The target is a bacterial ABC transporter ATP-binding protein for spermidine/putrescine transport.

Target sequence: MNPYIVPGVMIEDFKVEFAGKIFECVDQGMKPNEKIDIVIRPEDLEMTTIDKGKLVVKVDTQLFRGVHYELSTYDKDGNEWLVHSLKKAEVGTEIGLDFDPESIHVMRLNETEEEFDKRLESYGDDEDAN

Starting minibinder sequence: SLELIEDPEEGFRVYLEKLFEAEDLSTISLYAKGIDYYIDRYAEKNSVEEAKKLLAEGSDNSVVKIELRIFLKKLVRAKKRLKR

This is the structural model for those sequences.
């Protein structure tokens, strides 16, 4: 029901695996190899060429929403990636998706509000060793 | 499309209210982007504790809940950047 949530594994702080690849990220505080979910916002996924993209996806649907195209795409593992783009892409074609480490948002499974508040404090406490 | 609101506290609150009421992914993503636009200016004038109180009313929408958690993380990081 939440198509921009993709399952992943938190390898270690700042390193996450999803869609069959390992990426740098900015999240921390999970156990090594903890199963998690990741979110990348549709507007933070940049359409590019297959050879430049961090992911390769196939365009399933394209809908013009007045100011942008909303693309539903799928990677080879069947994860859906919702993409907001100023450029259209022909249905049935493959495209590359690019994104920054800061655009990857790691979510712990079944995290309570209290658990989240604790983890949130760690982001503030994790200063640059000063 | 996002409407630019010059007062950053008003802009933040307007898009937060819209986010609380949003139900579809495209609208949620749009309003979350609106909130992010104001985040540094909001962080300059408001604490994380003030933000938590404002967000406490929340939403039953699971995607909105995710976006609110993303916002709080970004706010803490913005506060860290502003500390000098």

All structures and binding changes described here are computed predictions, not laboratory measurements.

With the starting binder as the template, what happens when Lys52Phe in helix 3 is combined with Arg69Tyr in helix 4?

Result: The modelled interaction gets weaker. Binder Lys52 had a salt bridge to target Asp117, and Arg69 had salt bridges to target Glu111 and Glu113. Phe52 instead rests against the target's Glu113 and Phe116, while Tyr69 finds new packing and hydrogen bonds around its Val106, Met107 and Arg119. This acidic region may favor positive charge over aromatic rings, though neither mutation is tested alone. The template stays.

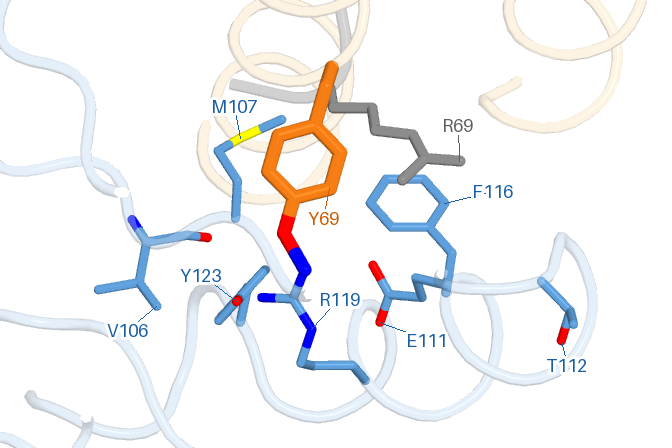
Arg69Tyr near target Met107, Glu111, Phe116 and Arg119, with the old side chain gray, the new one orange and target residues blue. Throughout, dashed lines are the polar contacts of just the one model drawn; the discussion ignores those that don't recur across predictions.

How does Glu67Gln, which removes a charge from helix 4, affect the design?

Result: Predicted binding is essentially unchanged. Glu67 formed a salt bridge with target Arg41 and a hydrogen bond with target Tyr4. Glutamine keeps only a hydrogen bond to that arginine, so a neutral polar partner seems sufficient. The template retains Glu67.

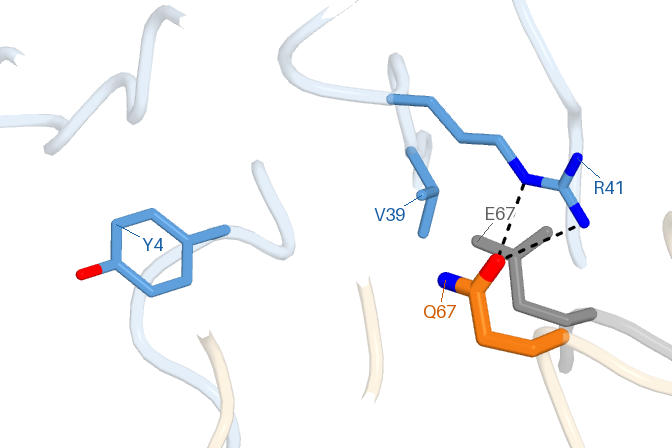
Glu67Gln beside target Tyr4, Val39 and Arg41.

What follows from pairing Ile28Phe in helix 2 with Lys80His in helix 4?

Result: The predicted effect is neutral, and neither mutation is kept. Binder position 28 has no stable contact with the target in either form. Lys80 touched target Glu127 and hydrogen bonded to the backbone of Asp126, whereas histidine bonds to the backbone of target Gly124, perhaps an even exchange.

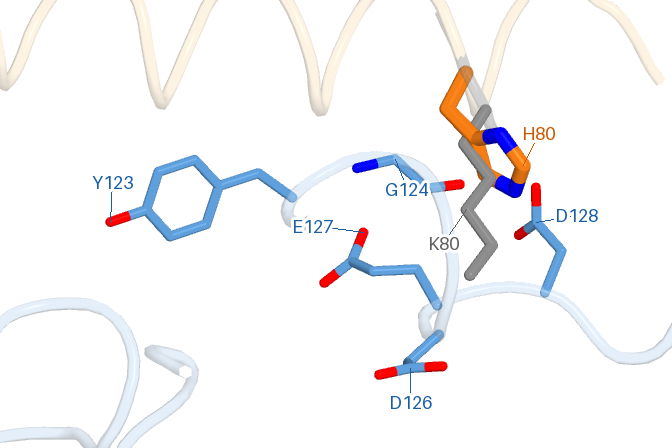
Lys80His near target Gly124, Asp126 and Glu127.

How does a variant with Ala32Asn in helix 2 and Lys83Ser in helix 4 compare?

Result: It performs about like the template in silico. Ala32 only grazed target Arg41, and the larger asparagine lies against it, while neither lysine nor serine at binder position 83 holds a lasting contact. The added packing brings no evident net benefit, and both mutations are dropped.

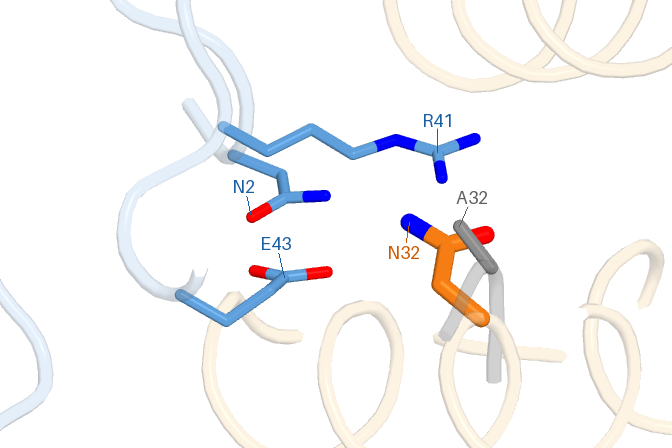
Ala32Asn beside target Arg41 and Glu43.

What do the neighboring helix 4 mutations Arg69Leu and Ile70Thr do together?

Result: Predicted affinity is lower. Leu69 preserves packing on target Phe116 but gives up arginine's links to target Glu111 and Glu113. Ile70 lay against target His105; threonine adds a hydrogen bond to it and touches target Arg41. The lost charge, the smaller and more polar side chain at 70, or both could be responsible. The template is unaltered.

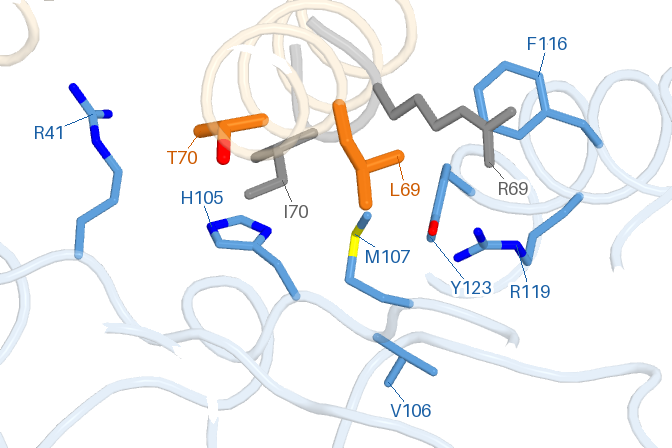
Arg69Leu and Ile70Thr near target Arg41, His105, Met107 and Phe116.

What is the effect of shortening a helix 4 side chain with Val63Ala?

Result: The modelled interaction holds steady. Valine packed against Tyr4 near the target's N-terminus, while alanine merely brushes target Asn2. That hydrophobic contact therefore appears to contribute little. Val63 remains in the template.

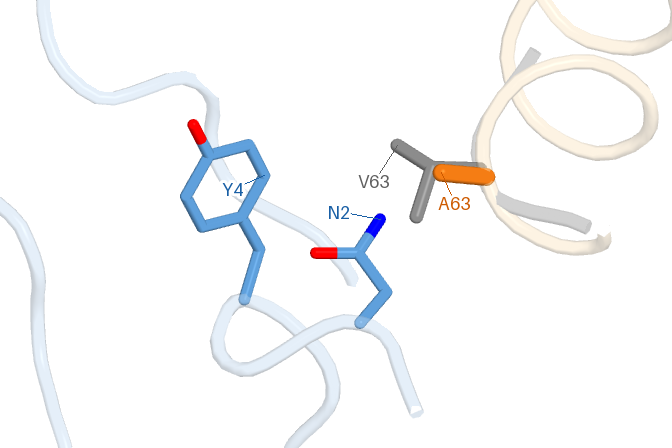
Val63Ala beside target Asn2 and Tyr4.

And what about placing a long, charged side chain next door, with Ser62Arg?

Result: Predicted binding stays about the same. Serine scarcely reached target Asn2, whereas arginine packs against target Ile5 and forms a salt bridge with target Asp37. Farther along the helix, binder Lys80 loses its contacts with target Asp126 and Glu127, which may offset the gain. The mutation is not adopted.

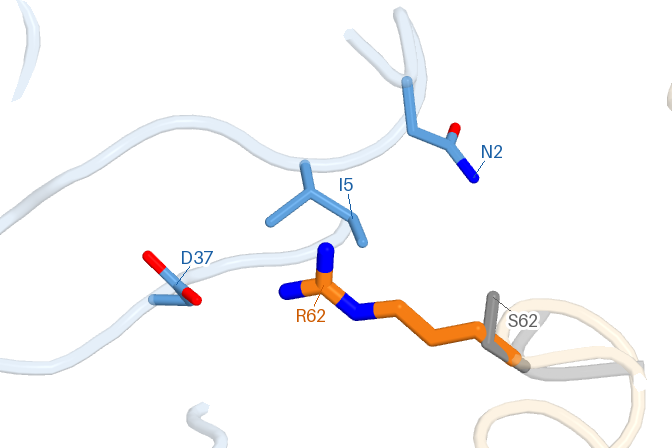
Ser62Arg near target Asn2, Ile5 and Asp37.

What happens when two basic residues in helix 4 trade identities, through Arg69Lys and Lys83Arg?

Result: The variant outperforms the template in silico and takes its place. Lys69 still lies against target Phe116 but lacks arginine's bonds to target Glu111 and Glu113. Arg83 just reaches target Gly124, where lysine had no regular contact, and binder Ile66 gains packing on target Tyr4. These contacts do not readily explain the improvement, and the variant cannot separate the two mutations.

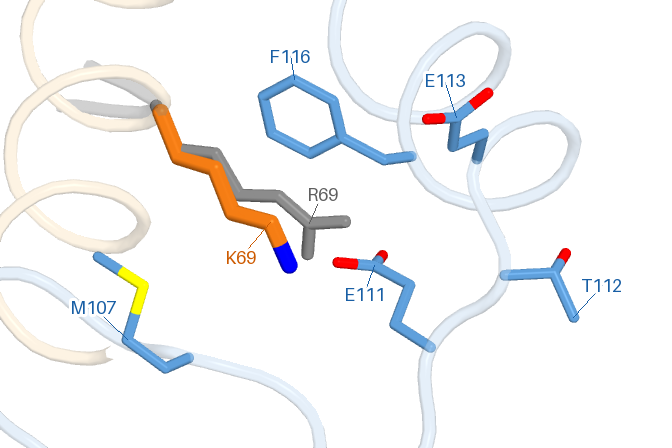
Arg69Lys near target Glu111, Glu113 and Phe116.

On this template, how do Leu72Trp in helix 4 and Arg84Glu at the C-terminus fare?

Result: Predicted affinity is about level. Leu72 touched both Phe116 and Leu120 on a target helix, but the bulkier tryptophan touches only Phe116. Binder position 84 makes no persistent contact with either charge. A larger hydrophobic group seems to be tolerated at 72 without adding anything, and the pair is set aside.

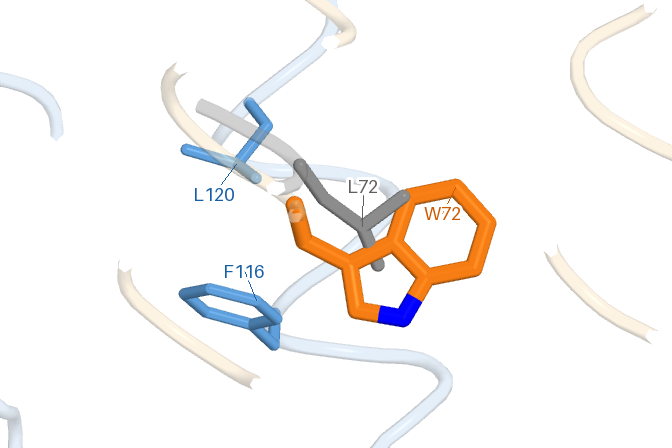
Leu72Trp beside target Phe116 and Leu120.

What comes of combining Leu25Phe in helix 2 with Lys73Leu in helix 4?

Result: There is no clear predicted effect. Phe25 keeps leucine's packing on target Tyr4 and Leu82 and adds Pro42. Lys73 had a salt bridge to target Asp27 and a hydrogen bond to target His105; leucine loses these but extends its packing from target Tyr123 to Phe116 and Leu120. Binder Arg77 takes over the bridge to Asp27, which may help compensate. Neither mutation enters the template.

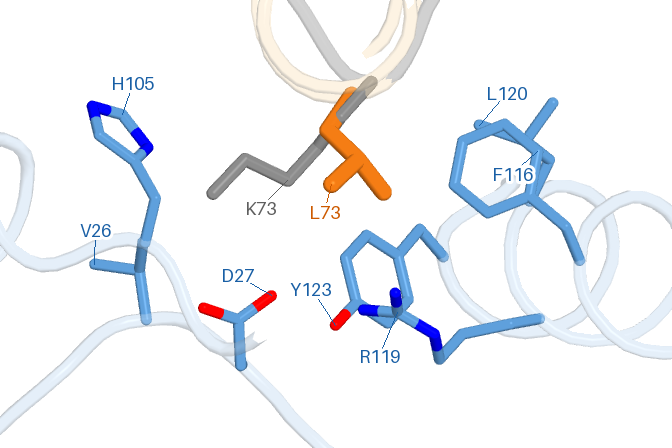
Lys73Leu among target Asp27, His105, Phe116, Leu120 and Tyr123.

How does the model respond to lengthening an acidic side chain in helix 2 with Asp36Glu?

Result: Predicted binding is unchanged. Aspartate and glutamate both form a salt bridge with target Arg41, whose flexible side chain can probably accommodate either length. The template keeps Asp36.

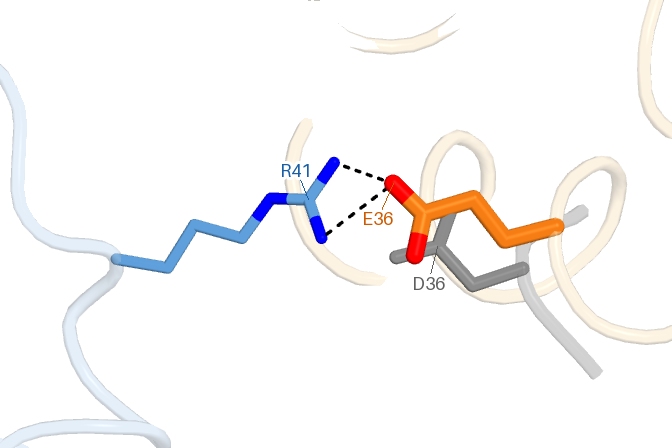
Asp36Glu beside target Arg41.

What does an added negative charge in helix 2, Ser26Glu, do?

Result: The modelled interaction gets stronger, and Glu26 joins the template. Serine hydrogen bonded to target Glu70 and His84. Glutamate instead forms a salt bridge with target Arg65, which plausibly outweighs its closeness to the like-charged Glu70. Elsewhere, binder Lys69 gains a salt bridge to target Glu111 and packing on Met107, so part of the benefit may be indirect.

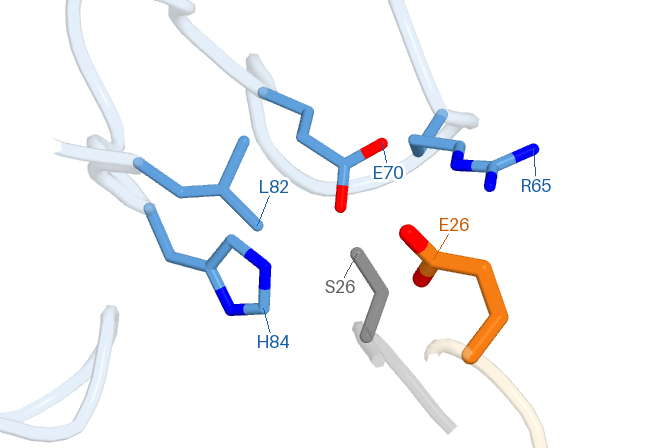
Ser26Glu near target Arg65, Glu70 and His84.

With Glu26 in place, what happens if Lys69Arg restores the original residue?

Result: Predicted affinity hardly moves, so Lys69 stays. Both residues pair with target Glu111 and rest on Phe116; arginine adds a hydrogen bond to the Glu111 backbone but loses contact with target Met107. Either basic residue seems to serve. This hints that Lys83Arg mattered in the earlier paired gain, although the template has changed since then.

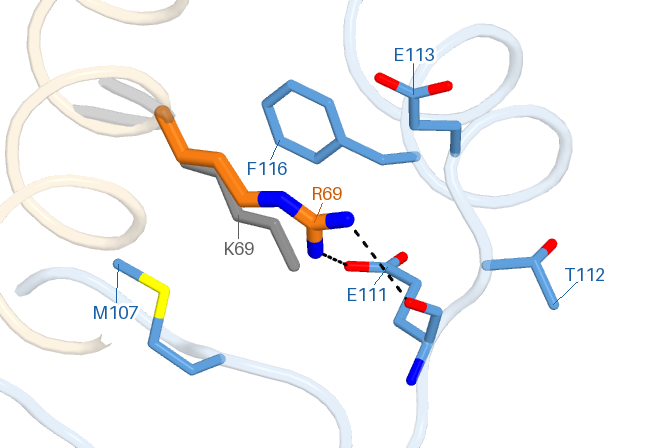
Lys69Arg near target Met107, Glu111 and Phe116.

How does the aromatic substitution Arg77Trp in helix 4 compare with the template?

Result: It underperforms in silico and is discarded. Arg77 formed salt bridges with target Glu102 and Asp128, hydrogen bonded to the backbone of Tyr123, and packed against that tyrosine and Val26. Tryptophan makes only glancing contact with the target's Val26 and Tyr123. A rigid, neutral ring probably cannot replace a long cation that reaches between acidic groups.

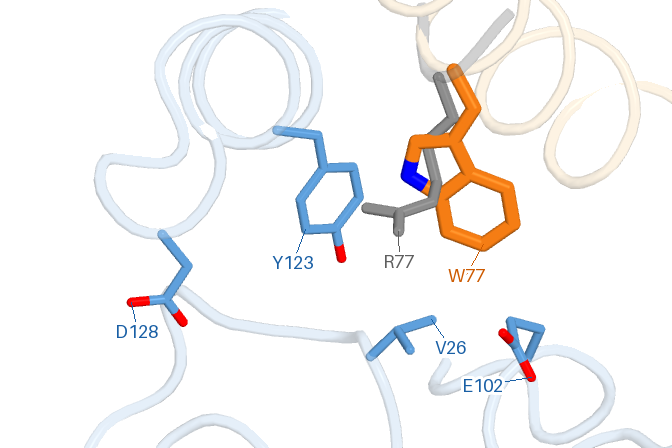
Arg77Trp near target Val26, Glu102, Tyr123 and Asp128.

What is the outcome of enlarging a hydrophobic residue in helix 4 with Ile66Phe?

Result: Predicted binding is sharply reduced, and Ile66 is retained. Isoleucine sat against target Ile5 and Val39, and phenylalanine keeps these contacts while adding target Met107. However, binder Lys69 loses its salt bridge to target Glu111, and binder Lys73 loses its hydrogen bonds to target His105 and the Ile104 backbone. The ring may be too bulky for this site, shifting the helix enough to disturb its neighbors.

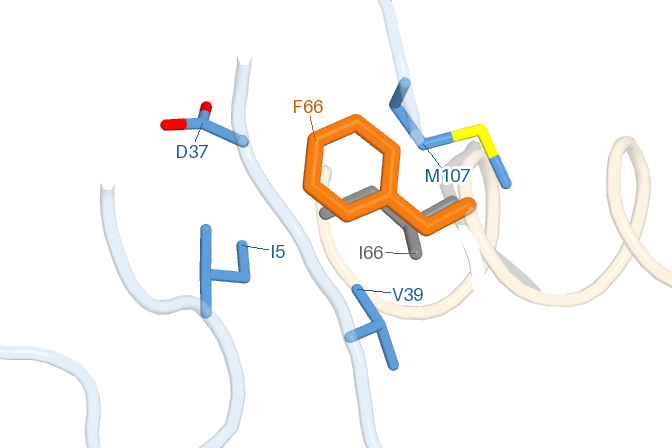
Ile66Phe among target Ile5, Val39 and Met107.

What happens when Asp36Tyr in helix 2 accompanies Lys74Arg in helix 4?

Result: The predicted effect is positive, and this variant becomes the template. Tyr36 packs against target Arg41 in place of aspartate's salt bridge. Arg74, like the lysine before it, sits close to that same positive residue, but it also forms a salt bridge with target Asp44. In addition, binder Ser29 gains hydrogen bonds to Arg41, and binder Arg83 pairs with target Asp126. Aromatic packing on arginine and the new charge pairs could all help, so neither mutation can be credited alone.

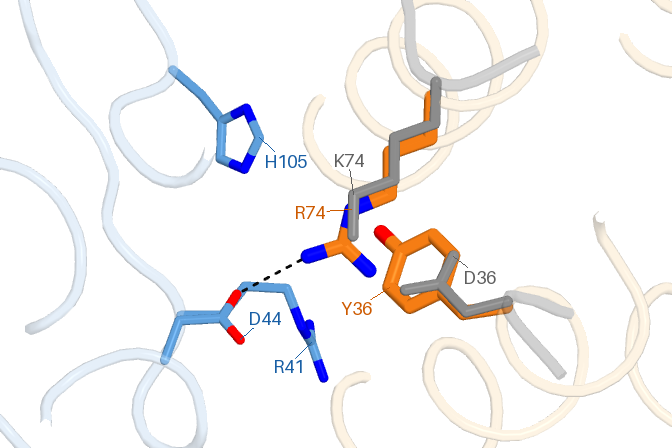
Lys74Arg and Asp36Tyr near target Arg41, Asp44 and His105.

How much does one methyl group matter in the helix 4 mutation Ile70Val?

Result: Predicted affinity drops, so the template keeps isoleucine. Ile70 spanned His105 and Met107 on a target strand, while valine reaches only His105. Binder Lys69 also loses its bridge to target Glu111, and binder Leu72 its packing on target Leu120. Together with the earlier threonine variant, this suggests that the site needs isoleucine's full hydrophobic reach.

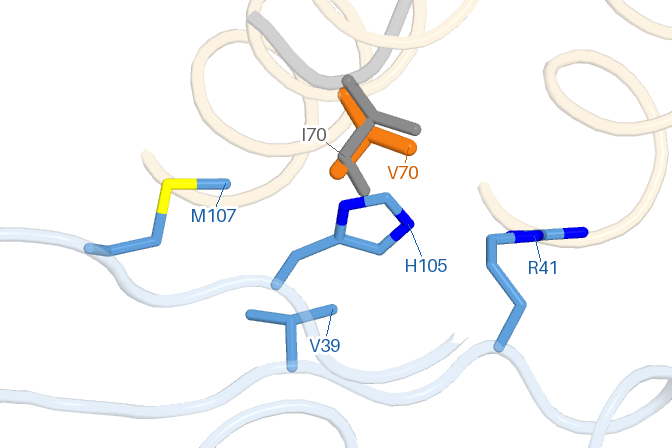
Ile70Val beside target His105 and Met107.

What does an acidic residue do at position 62 of helix 4, through Ser62Glu?

Result: The modelled interaction is about as strong as before. Neither serine nor glutamate makes lasting contact with the target here. Since arginine also made little difference, this binder position appears to tolerate either charge. The mutation is not carried forward.

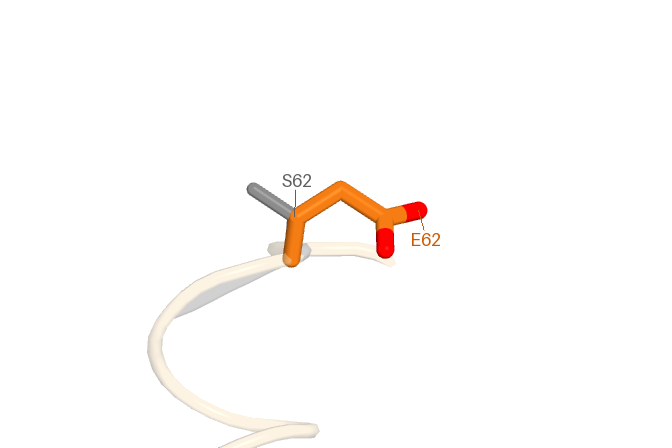
Ser62Glu, with no target residue close enough to be drawn.

The best design overall carries Ser26Glu, Asp36Tyr, Arg69Lys, Lys74Arg and Lys83Arg. It far outperforms the starting binder in silico, and its interface is predicted with confidence.

Final sequence: SLELIEDPEEGFRVYLEKLFEAEDLETISLYAKGIYYYIDRYAEKNSVEEAKKLLAEGSDNSVVKIELKIFLKRLVRAKKRLRR

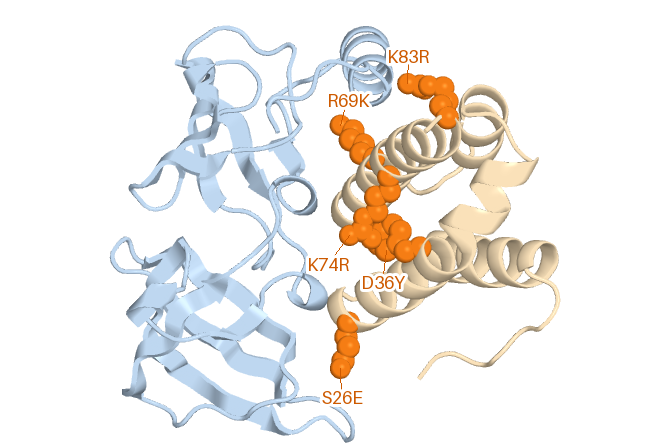
The whole final complex, with the target pale blue, the binder pale orange and side chains that differ from the start as orange spheres.

Against this target, the predictions favor a binder whose helix 4 combines closely fitted hydrophobic residues with long basic ones. Isoleucine suits binder position 66, against target Ile5, and position 70, against target His105 and Met107. Binder Leu72 and Val76 continue this surface along the target helix bearing Leu120 and Tyr123. Around them, the favored arrangement has lysine or arginine at 69 facing target Glu111, and Arg77 reaching target Glu102 and Asp128. Binder Arg74 and Arg83 pair with target Asp44 and Asp126, though each arrived alongside another mutation.

On helix 2, the predictions favor glutamate at 26 opposite target Arg65. Target Arg41 is met by a ring from binder Tyr36, hydrogen bonds from Ser29 and a salt bridge from Glu67, where glutamine also served. Binder positions 62 and 63 appear to offer more freedom.

The changes to avoid, according to the model, are above all a bulky ring at 66, then a smaller side chain at 70 and tryptophan in place of Arg77. Removing the positive charge at 69 also looks unfavorable, although it was only tried in combination. Additional contacts do not by themselves raise predicted affinity, especially when they come at the expense of neighboring interactions.